Mutating a nanobody against a Pseudoalteromonas Ref nuclease

The target is a Ref family recombination enhancement nuclease from Pseudoalteromonas, possibly just one domain of it: MPRSPEEKRKRQLQKAKESQERQRQKQRAKLNDPVYQEKLRAKQRAAQERAAQRARERHQEKLANGVNTLSKKGSKQKKASKGLKGRSITAAEKRYQDLIGQLPCKACQKQGRTNSVTSLHHVHGRTKPWAHAMVLPLCAHHHDTPLEKELRDRYPNVYPVHAKGSYGGKSAFEKEYGAQDDLLVEVYESIGEEIPWC

The starting nanobody, numbered sequentially along the chain: QVQLQESGGGLVQPGGSLRLSCAASGRSLSTYLVSWFRQAPGKEREFVAVALRKPGNGFYADSVQGRFTVSRDDAKNTVYLQMNSLKPEDTAVYYCAIRLFDGYGYSVDYWGQGTQVTVSS

The predicted pose of the binder on its target:
């Protein structure tokens, strides 16, 4: 049966709204994607002078230290990459993520450094109650992107919590920075909230 | 939708002080934290500080530790950056920023328009 003109217009408006929201989500994901950001940096380098050798060394040091906004993320933070296999985030959990996500990298902080370019690492997976509130703010190098080998001598003991090959992993991360549950307590103290799962 | 507006920038001599304000609207300050960033000419934008909810608490970049202090006034929905012992190196456009999550695994950053701070003799 054909739809009325009014029903046709309503459906067209709803489809446009949904398409616009999908486009906004894709743009945000692209801007936060470390691979996309690396491509942008590569294009900028191709356009610039080679006199930046000394500046490049300083940028690499700053990237490893985590105080530079050019620090590279090894993977984008996605609740969807693991969260959709468990359960949806609740409004209360989202509130905690909104507070925690502004904090600098917790692991860098333990090393006396401040790195504001972070993603949220789920300490206890994505399915049990409060799982999406059990998150640590970590830079790419402490989350899942090991330092380039030539930087590891200059910046030793920078271990991602997600191992890549034989480098990093939960054991190395916790030996260096402390147990992840203790780090969660510190994070909640920083945002001025009591842990909701206790 | 959150909107951020910085104010309080200006020209000041080395050793002087300024207080920047970041007025937020559209969402209660109790639901997020506000960070300050700055960008000097020809340089990349860098983190300055984040105001924590407990009074007197914040994280600071090494370059401003001990000289800058963040604070917040939840009743006015405003965050402040008190800048003391200013140096020419502090010359930059100062931005406040927040990060919110969309519930689908992505974050969105909101930035103010910036306020110019110039430290010059």
């Amino acid at each position: 049966m054909p739809r009325s003109p009014e029903e046709k217009r309503k459906r067209q408006l709803q489809k446009a709204k949904e398409s616009q929201e999908r486009q906004r989500q894709k743009q945000r994901a692209k801007l936060n994607d470390p691979v996309y950001q690396e491509k942008l940096r590569a294009k900028q380098r191709a356009a610039q002078e080679r006199a930046a050798q000394r500046a490049r060394e300083r940028h690499q040091e700053k990237l490893a230290n985590g105080v530079n906004t050019l620090s590279k993320k090894g993977s984008k933070q996605k609740k969807a990459s693991k969260g959709l296999k468990g359960r949806s985030i609740t409004a209360a959990e989202k509130r905690y993520q909104d507070l925690i996500g502004q904090l600098p990298c917790k692991a860098c902080q333990k090393q006396g450094r401040t790195n504001s370019v972070t993603s949220l690492h789920h300490v206890h997976g994505r399915t049990k109650p409060w799982a999406h509130a059990m998150v640590l703010p970590l830079c790419a190098h402490h989350h899942d992107t090991p330092l380039e080998k030539e930087l590891r001598d200059r910046y030793p003991n920078v271990y991602p919590v997600h191992a890549k090959g034989s480098y990093g992993g939960k054991s190395a991360f916790e030996k260096e920075y402390g147990a992840q549950d203790d780090l969660l307590v510190e994070v909640y103290e920083s945002i001025g909230e009591e842990i909701p799962w206790c | 939708q959150v909107q951020l507006q910085e104010s309080g920038g200006g020209l000041v001599q080395p050793g002087g002080s300024l207080r920047l304000s970041c007025a937020a609207s559209g969402r209660s300050l109790s639901t997020y934290l506000v960070s300050w960033f700055r960008q000097a000419p020809g340089k990349e934008r860098e983190f300055v500080a984040v105001a924590l909810r407990k009074p007197g608490n914040g994280f600071y970049a090494d370059s401003v530790q001990g000289r800058f202090t963040v604070s917040r006034d939840d009743a006015k929905n405003t965050v402040y950056l008190q800048m003391n012992s200013l140096k020419p190196e502090d010359t930059a456009v100062y931005y406040c920023a927040i990060r919110l999550f969309d519930g689908y695994g992505y974050s969105v950053d909101y930035w103010g328009q910036g306020t110019q701070v110039t430290v010059s003799s």

Every structure and binding effect here is a computed prediction, not a measurement.

Following S30Y in CDR1, the nanobody is predicted to bind more tightly. The serine grazes target R95 and L99, while the tyrosine grazes only L99 and the pose shifts, so the contacts don't explain the gain. This mutant becomes the parent sequence.

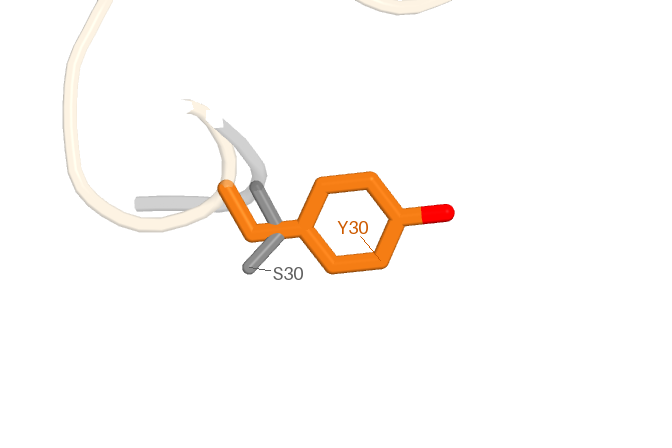
S30Y, with no target residue near enough to draw; close-ups show old side chains in gray, new ones in orange and target residues in blue. These views use one predicted model apiece and draw its polar contacts as dashes; the text counts only contacts that most of the models share.

Once Y32M in CDR1 and I98L, R99Y and D102P in CDR3 are introduced, the expected binding is far weaker, with no reliable pose. The parent's R99 hydrogen bonds with target G101 and Q102, while the other three make only glancing contact. Losing the arginine or kinking the loop with proline could be responsible.

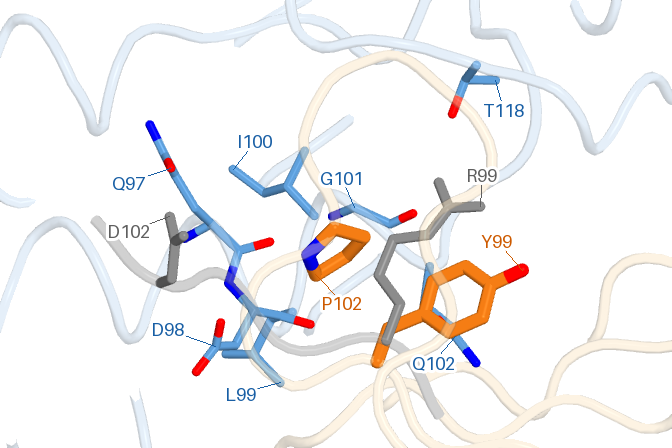
R99Y and D102P overlaid on the parent's pose, near target Q97 to Q102 and T118.

Y106P in CDR3 versus the parent sequence: far weaker in the prediction. The tyrosine has no steady target contact here, yet the mutant cannot be placed confidently. Proline restricts the backbone and removes its NH, so the loop's shape may suffer.

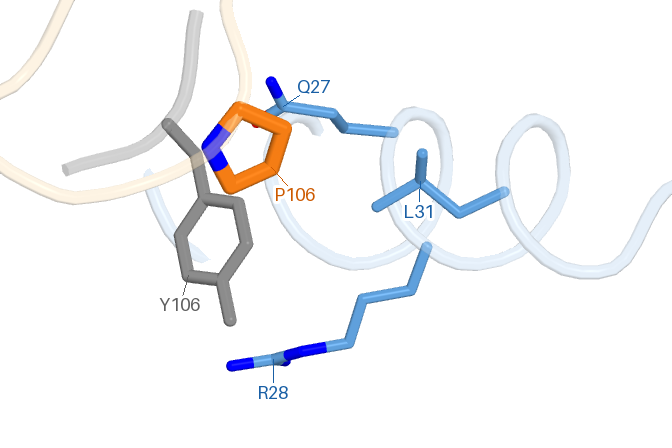
Y106P overlaid on the parent's pose, near target Q27, R28 and L31.

With L100N, F101N, D102Y and D109W in CDR3, the modelled grip is much looser and no pose is dependable. The parent's L100 rests against target D98, and its F101 against target Q97, G101 and L120. Small, polar asparagines probably cover that surface poorly, though the other two mutations may contribute.

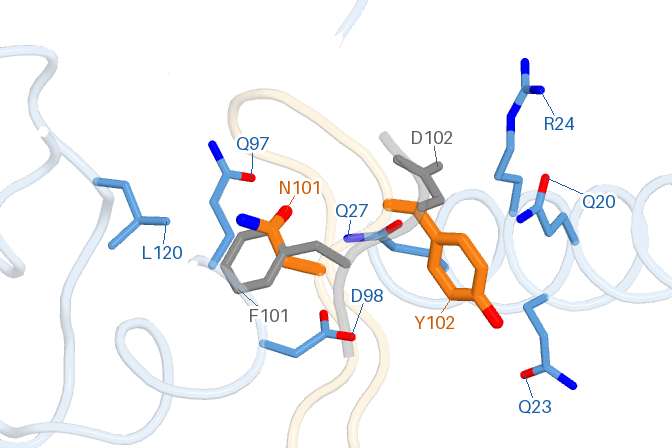
F101N and D102Y overlaid on the parent's pose, with target Q97, D98 and L120 among the residues drawn.

Following R53E in CDR2 plus F101M, G103M and Y110L in CDR3, predicted binding drops sharply, with no credible pose. The parent's R53 forms a salt bridge with target E193, which a glutamate would tend to repel. The ring at binder 101 goes too, so the cause is not isolated.

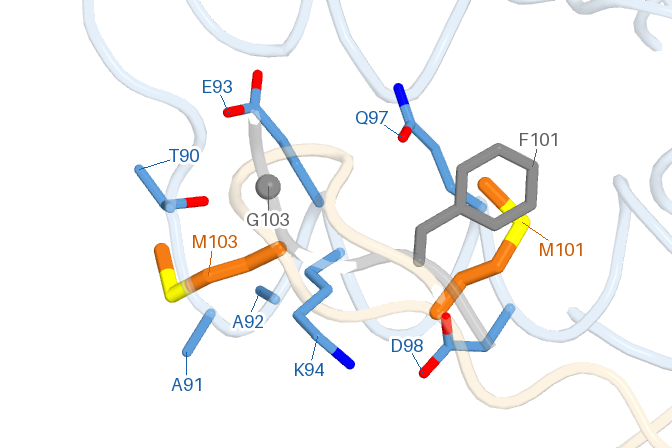
F101M and G103M overlaid on the parent's pose, near target T90 to K94, Q97 and D98.

Once T31S, F59L, F101N and D109Y go in across the three CDRs, the computed binding is far weaker. Binder L59 no longer reaches target L103, and binder N101 keeps a backbone hydrogen bond to target D98 but none of the ring's packing. In the shifted pose, binder R27 also loses its salt bridge to target D98. Shrinking both aromatics plausibly costs too much buried surface.

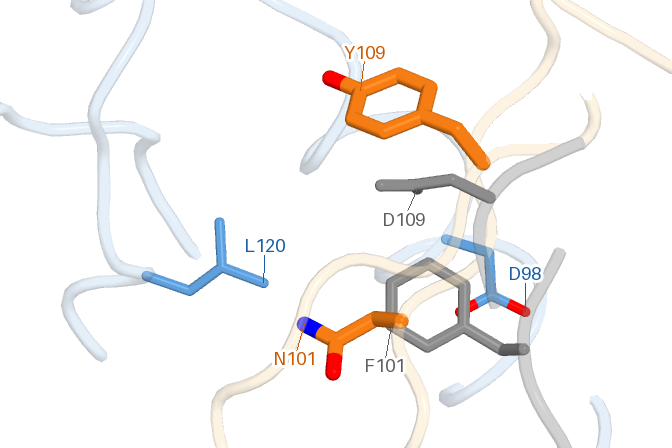
F101N and D109Y near target D98 and L120, with the parent overlaid on the new pose.

T31Y in CDR1 with F101Y, G103R and V108E in CDR3, versus the parent sequence: predicted stronger. Binder Y31 lies against target R95, which threonine only brushed, and binder Y101 keeps the phenylalanine's contacts. Binder R103 gains a main-chain hydrogen bond with target I89, and binder E108 makes a salt bridge with target K76 where valine had no steady partner. An acid suits that lysine-rich loop, but the pose shifts and no single mutation can take the credit. All four carry forward into the new parent sequence.

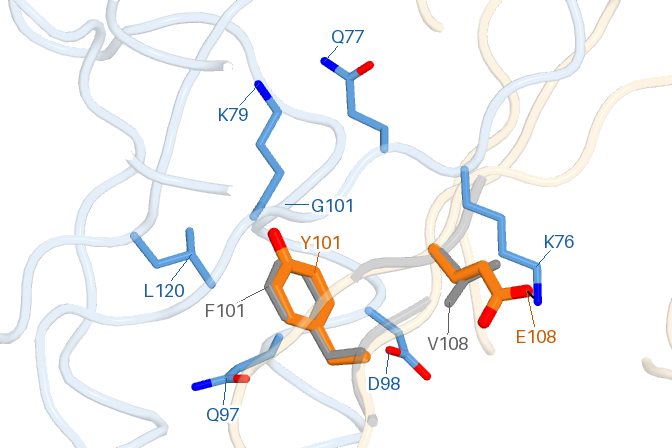
F101Y and V108E near target K76, K79, Q97, D98 and L120, with the previous parent overlaid on the new pose.

With L33A in CDR1, L52E in CDR2, and Y104I and G105D in CDR3, the predicted hold is far looser, without a trustworthy pose. The parent's L33 sits against target L99 and Q102, and its L52 against target S190. Alanine would cover less, and glutamate would put a charge where leucine packed. The parent's G105 also bonds main chain to main chain with target S81, which a side chain might disrupt.

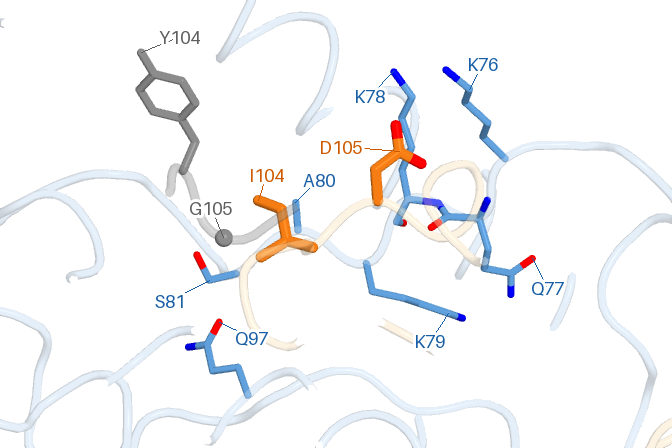
Y104I and G105D overlaid on the parent's pose, near target K76 to S81 and Q97.

Following Y101L alone, the nanobody is expected to bind far less tightly, and its pose becomes uncertain. The tyrosine lies against target Q97, G101 and L120 while its backbone bonds to target K94 and D98. Leucine is hydrophobic but shorter and branched, which suggests this patch needs the ring's broad, flat shape.

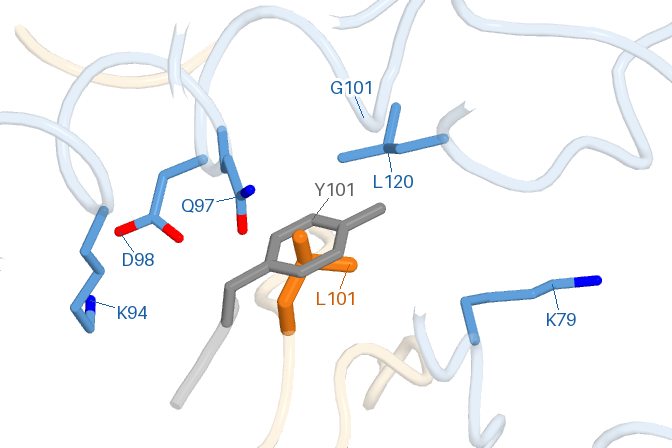
Y101L overlaid on the parent's pose, near target K94, Q97, D98, G101 and L120.

Once R103K is introduced, predicted binding is about the same. Despite a shift in pose, lysine keeps the main-chain hydrogen bond with target I89, which does not require arginine's side chain. The parent sequence keeps R103.

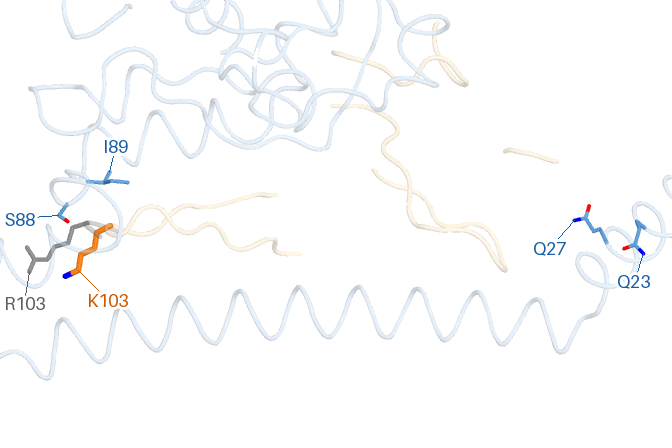
R103K near target Q23, Q27, S88 and I89.

Y104L versus the parent sequence: far weaker by computation. The tyrosine only skims target L84 and I89, and leucine skims just I89. However, the pose moves, and binder Y31 loses its packing on target R95 while binder R53 loses its hydrogen bond to target I191. The ring may help position CDR3, and with it the rest of the nanobody.

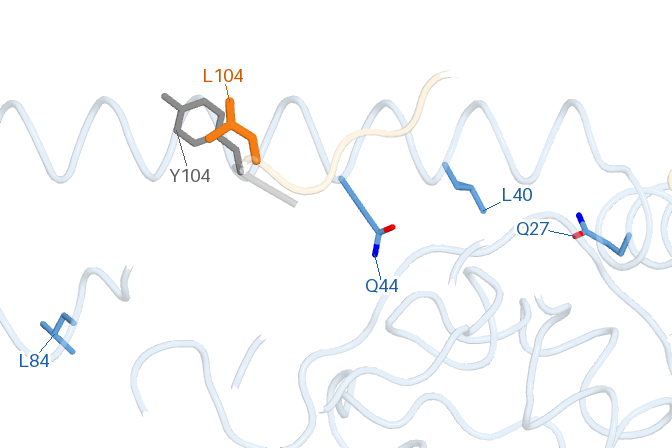
Y104L near target Q27, L40, Q44 and L84.

With Y30T in CDR1 and Y101F, Y106V and D109P in CDR3, the modelled hold is much weaker and no pose is convincing. The mutant undoes the Y30 substitution, removes the ring that now rests on target A80, and adds a proline. Phenylalanine at binder 101 made the same contacts as tyrosine earlier, so the lost hydroxyl there need not be the cause.

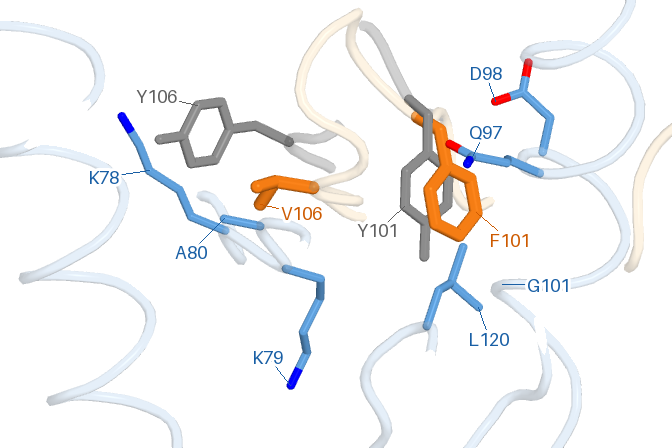
Y101F and Y106V overlaid on the parent's pose, near target K78 to A80, Q97, D98 and L120.

Following F59W in CDR2 and I98F, Y106M and D109N in CDR3, the nanobody is predicted to bind less tightly. Binder W59 keeps the contacts with target L103, P104 and Q109, but binder M106 meets target A52 instead of A80. The shifted pose adds some packing while breaking the hydrogen bonds from binder L33 to target Q102 and binder R53 to target I191, apparently a poor trade.

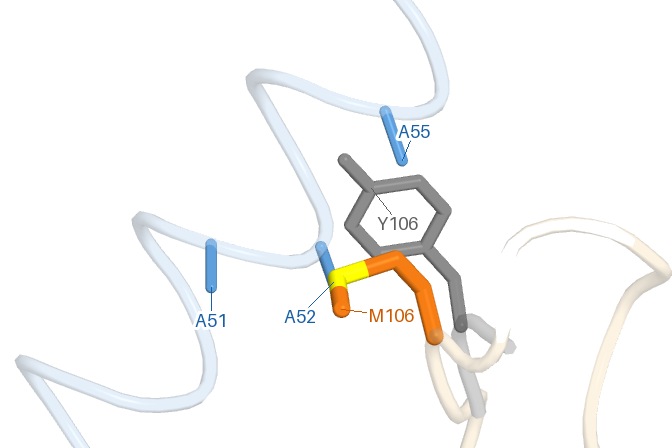
Y106M near target A51, A52 and A55, with the parent overlaid on the new pose.

Once R53S in CDR2 and R103P, G105L and Y106R in CDR3 are introduced, expected binding falls steeply, leaving no reliable pose. Serine cannot replace the salt bridge to target E193. Proline and leucine may disturb the main-chain bonds to target I89 and S81, and the new arginine brings positive charge toward a lysine-rich target loop.

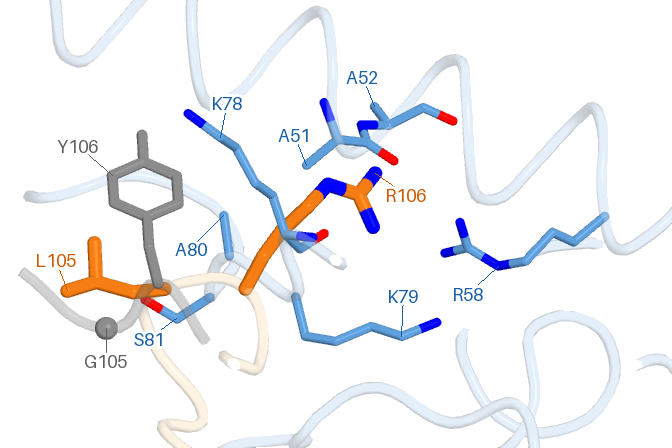
G105L and Y106R overlaid on the parent's pose, near target A51, A52, R58 and K78 to S81.

L33N in CDR1 with R99K, Y101F and E108V in CDR3, versus the parent sequence: predicted far weaker, with an unresolved pose. The parent's L33 and R99 both lie against target Q102, so this mutant alters that site from two sides. Valine also gives up the salt bridge to target K76. Any of these could matter.

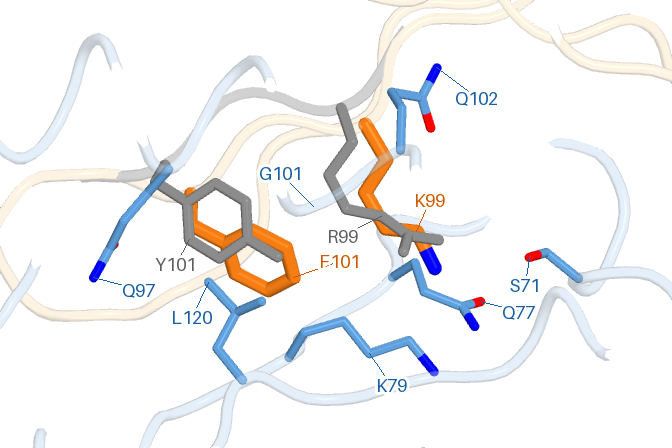
R99K and Y101F overlaid on the parent's pose, near target K79, Q97, G101, Q102 and L120.

With D109I in CDR3, the computed grip is weaker. The aspartate just brushes target Q77, isoleucine has no steady contact, and the pose shifts. That small difference explains little, though negative charge may be useful near the target's lysines.

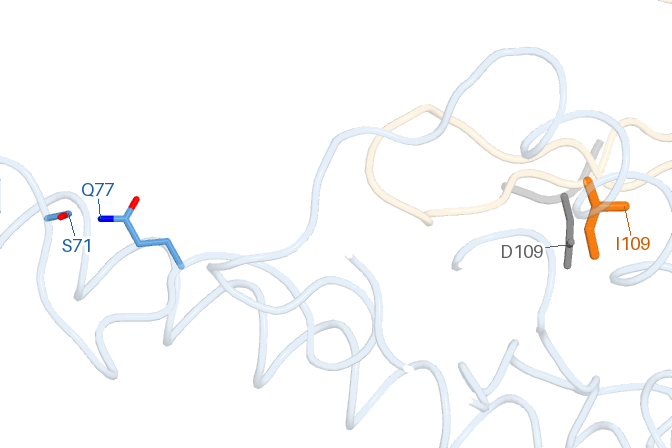
D109I near target S71 and Q77.

Following Y31F in CDR1 and L100Y, Y101H and G105S in CDR3, predicted binding is far weaker and the placement unreliable. All four positions touch the target in the parent, including its R95, D98, L120 and S81. Histidine's smaller, more polar ring or the loss of glycine's flexibility could be to blame.

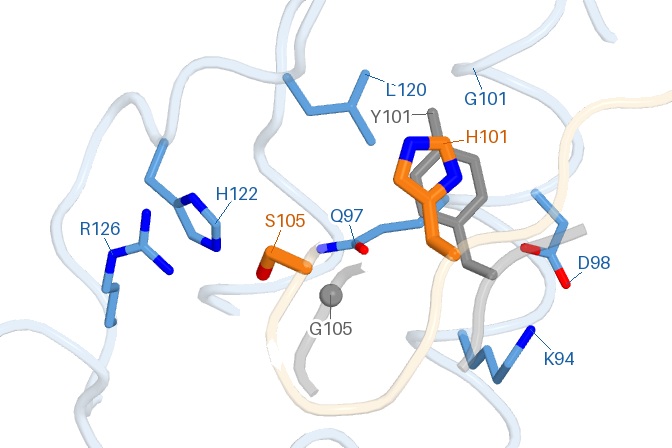
Y101H and G105S with target K94, Q97, D98, G101, L120, H122 and R126.

Once L33Q in CDR1 and L100N, Y101W and G105V in CDR3 are introduced, the nanobody is a much weaker binder in the model, with no settled pose. Polar amides replace the leucines that meet target L99, Q102 and D98. Tryptophan may crowd the patch by target G101, and valine may hinder the approach to target S81, but the effects cannot be separated.

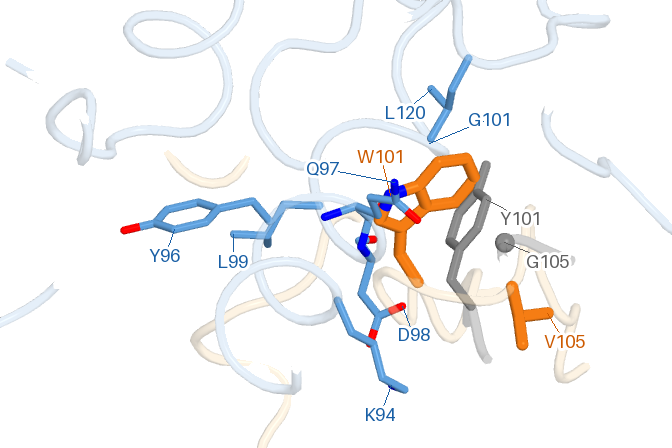
Y101W and G105V overlaid on the parent's pose, near target K94, Y96 to L99, G101 and L120.

The best design carries S30Y, T31Y, F101Y, G103R and V108E. It is predicted to bind far better than the start, with a confidently modelled interface: QVQLQESGGGLVQPGGSLRLSCAASGRSLYYYLVSWFRQAPGKEREFVAVALRKPGNGFYADSVQGRFTVSRDDAKNTVYLQMNSLKPEDTAVYYCAIRLYDRYGYSEDYWGQGTQVTVSS

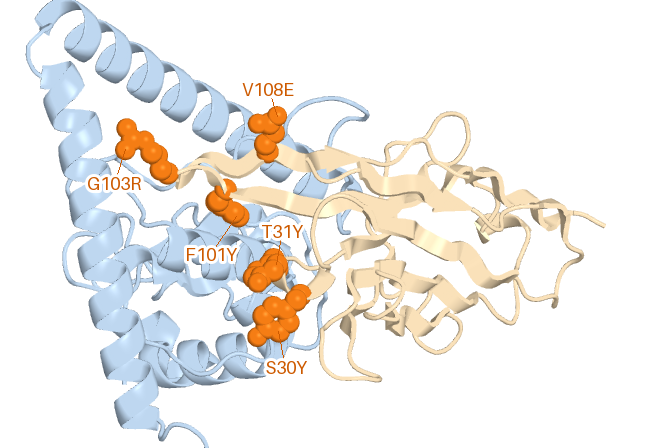
The final complex, with the target in pale blue, the binder in pale orange and the changed side chains as orange spheres.

The predictions favor a binder that covers the target helix from K94 to Q102. That means tyrosine or phenylalanine at binder 101 against target Q97, G101 and L120, supported by binder Y31, L33, R99 and L100, with binder S35 hydrogen bonding to target Q102. In CDR2, the best design has an aromatic at 59 against target L103 and P104, and an arginine at 53 facing target E193. Its CDR3 follows the target's lysine-rich loop and the stretch beyond, with an acid at binder 108 for target K76, binder Y106 on target A80, and main-chain bonds from binder G105 and R103 to target S81 and I89. Lysine serves about as well at 103. Most of these preferences rest on contacts and grouped mutations.

Single mutations give the firmest advice: the predictions favor tyrosine over serine at binder 30, and disfavor leucine at 101 or 104, proline at 106 and isoleucine at 109. Avoid treating a CDR3 residue as free to change just because it makes little contact with the target.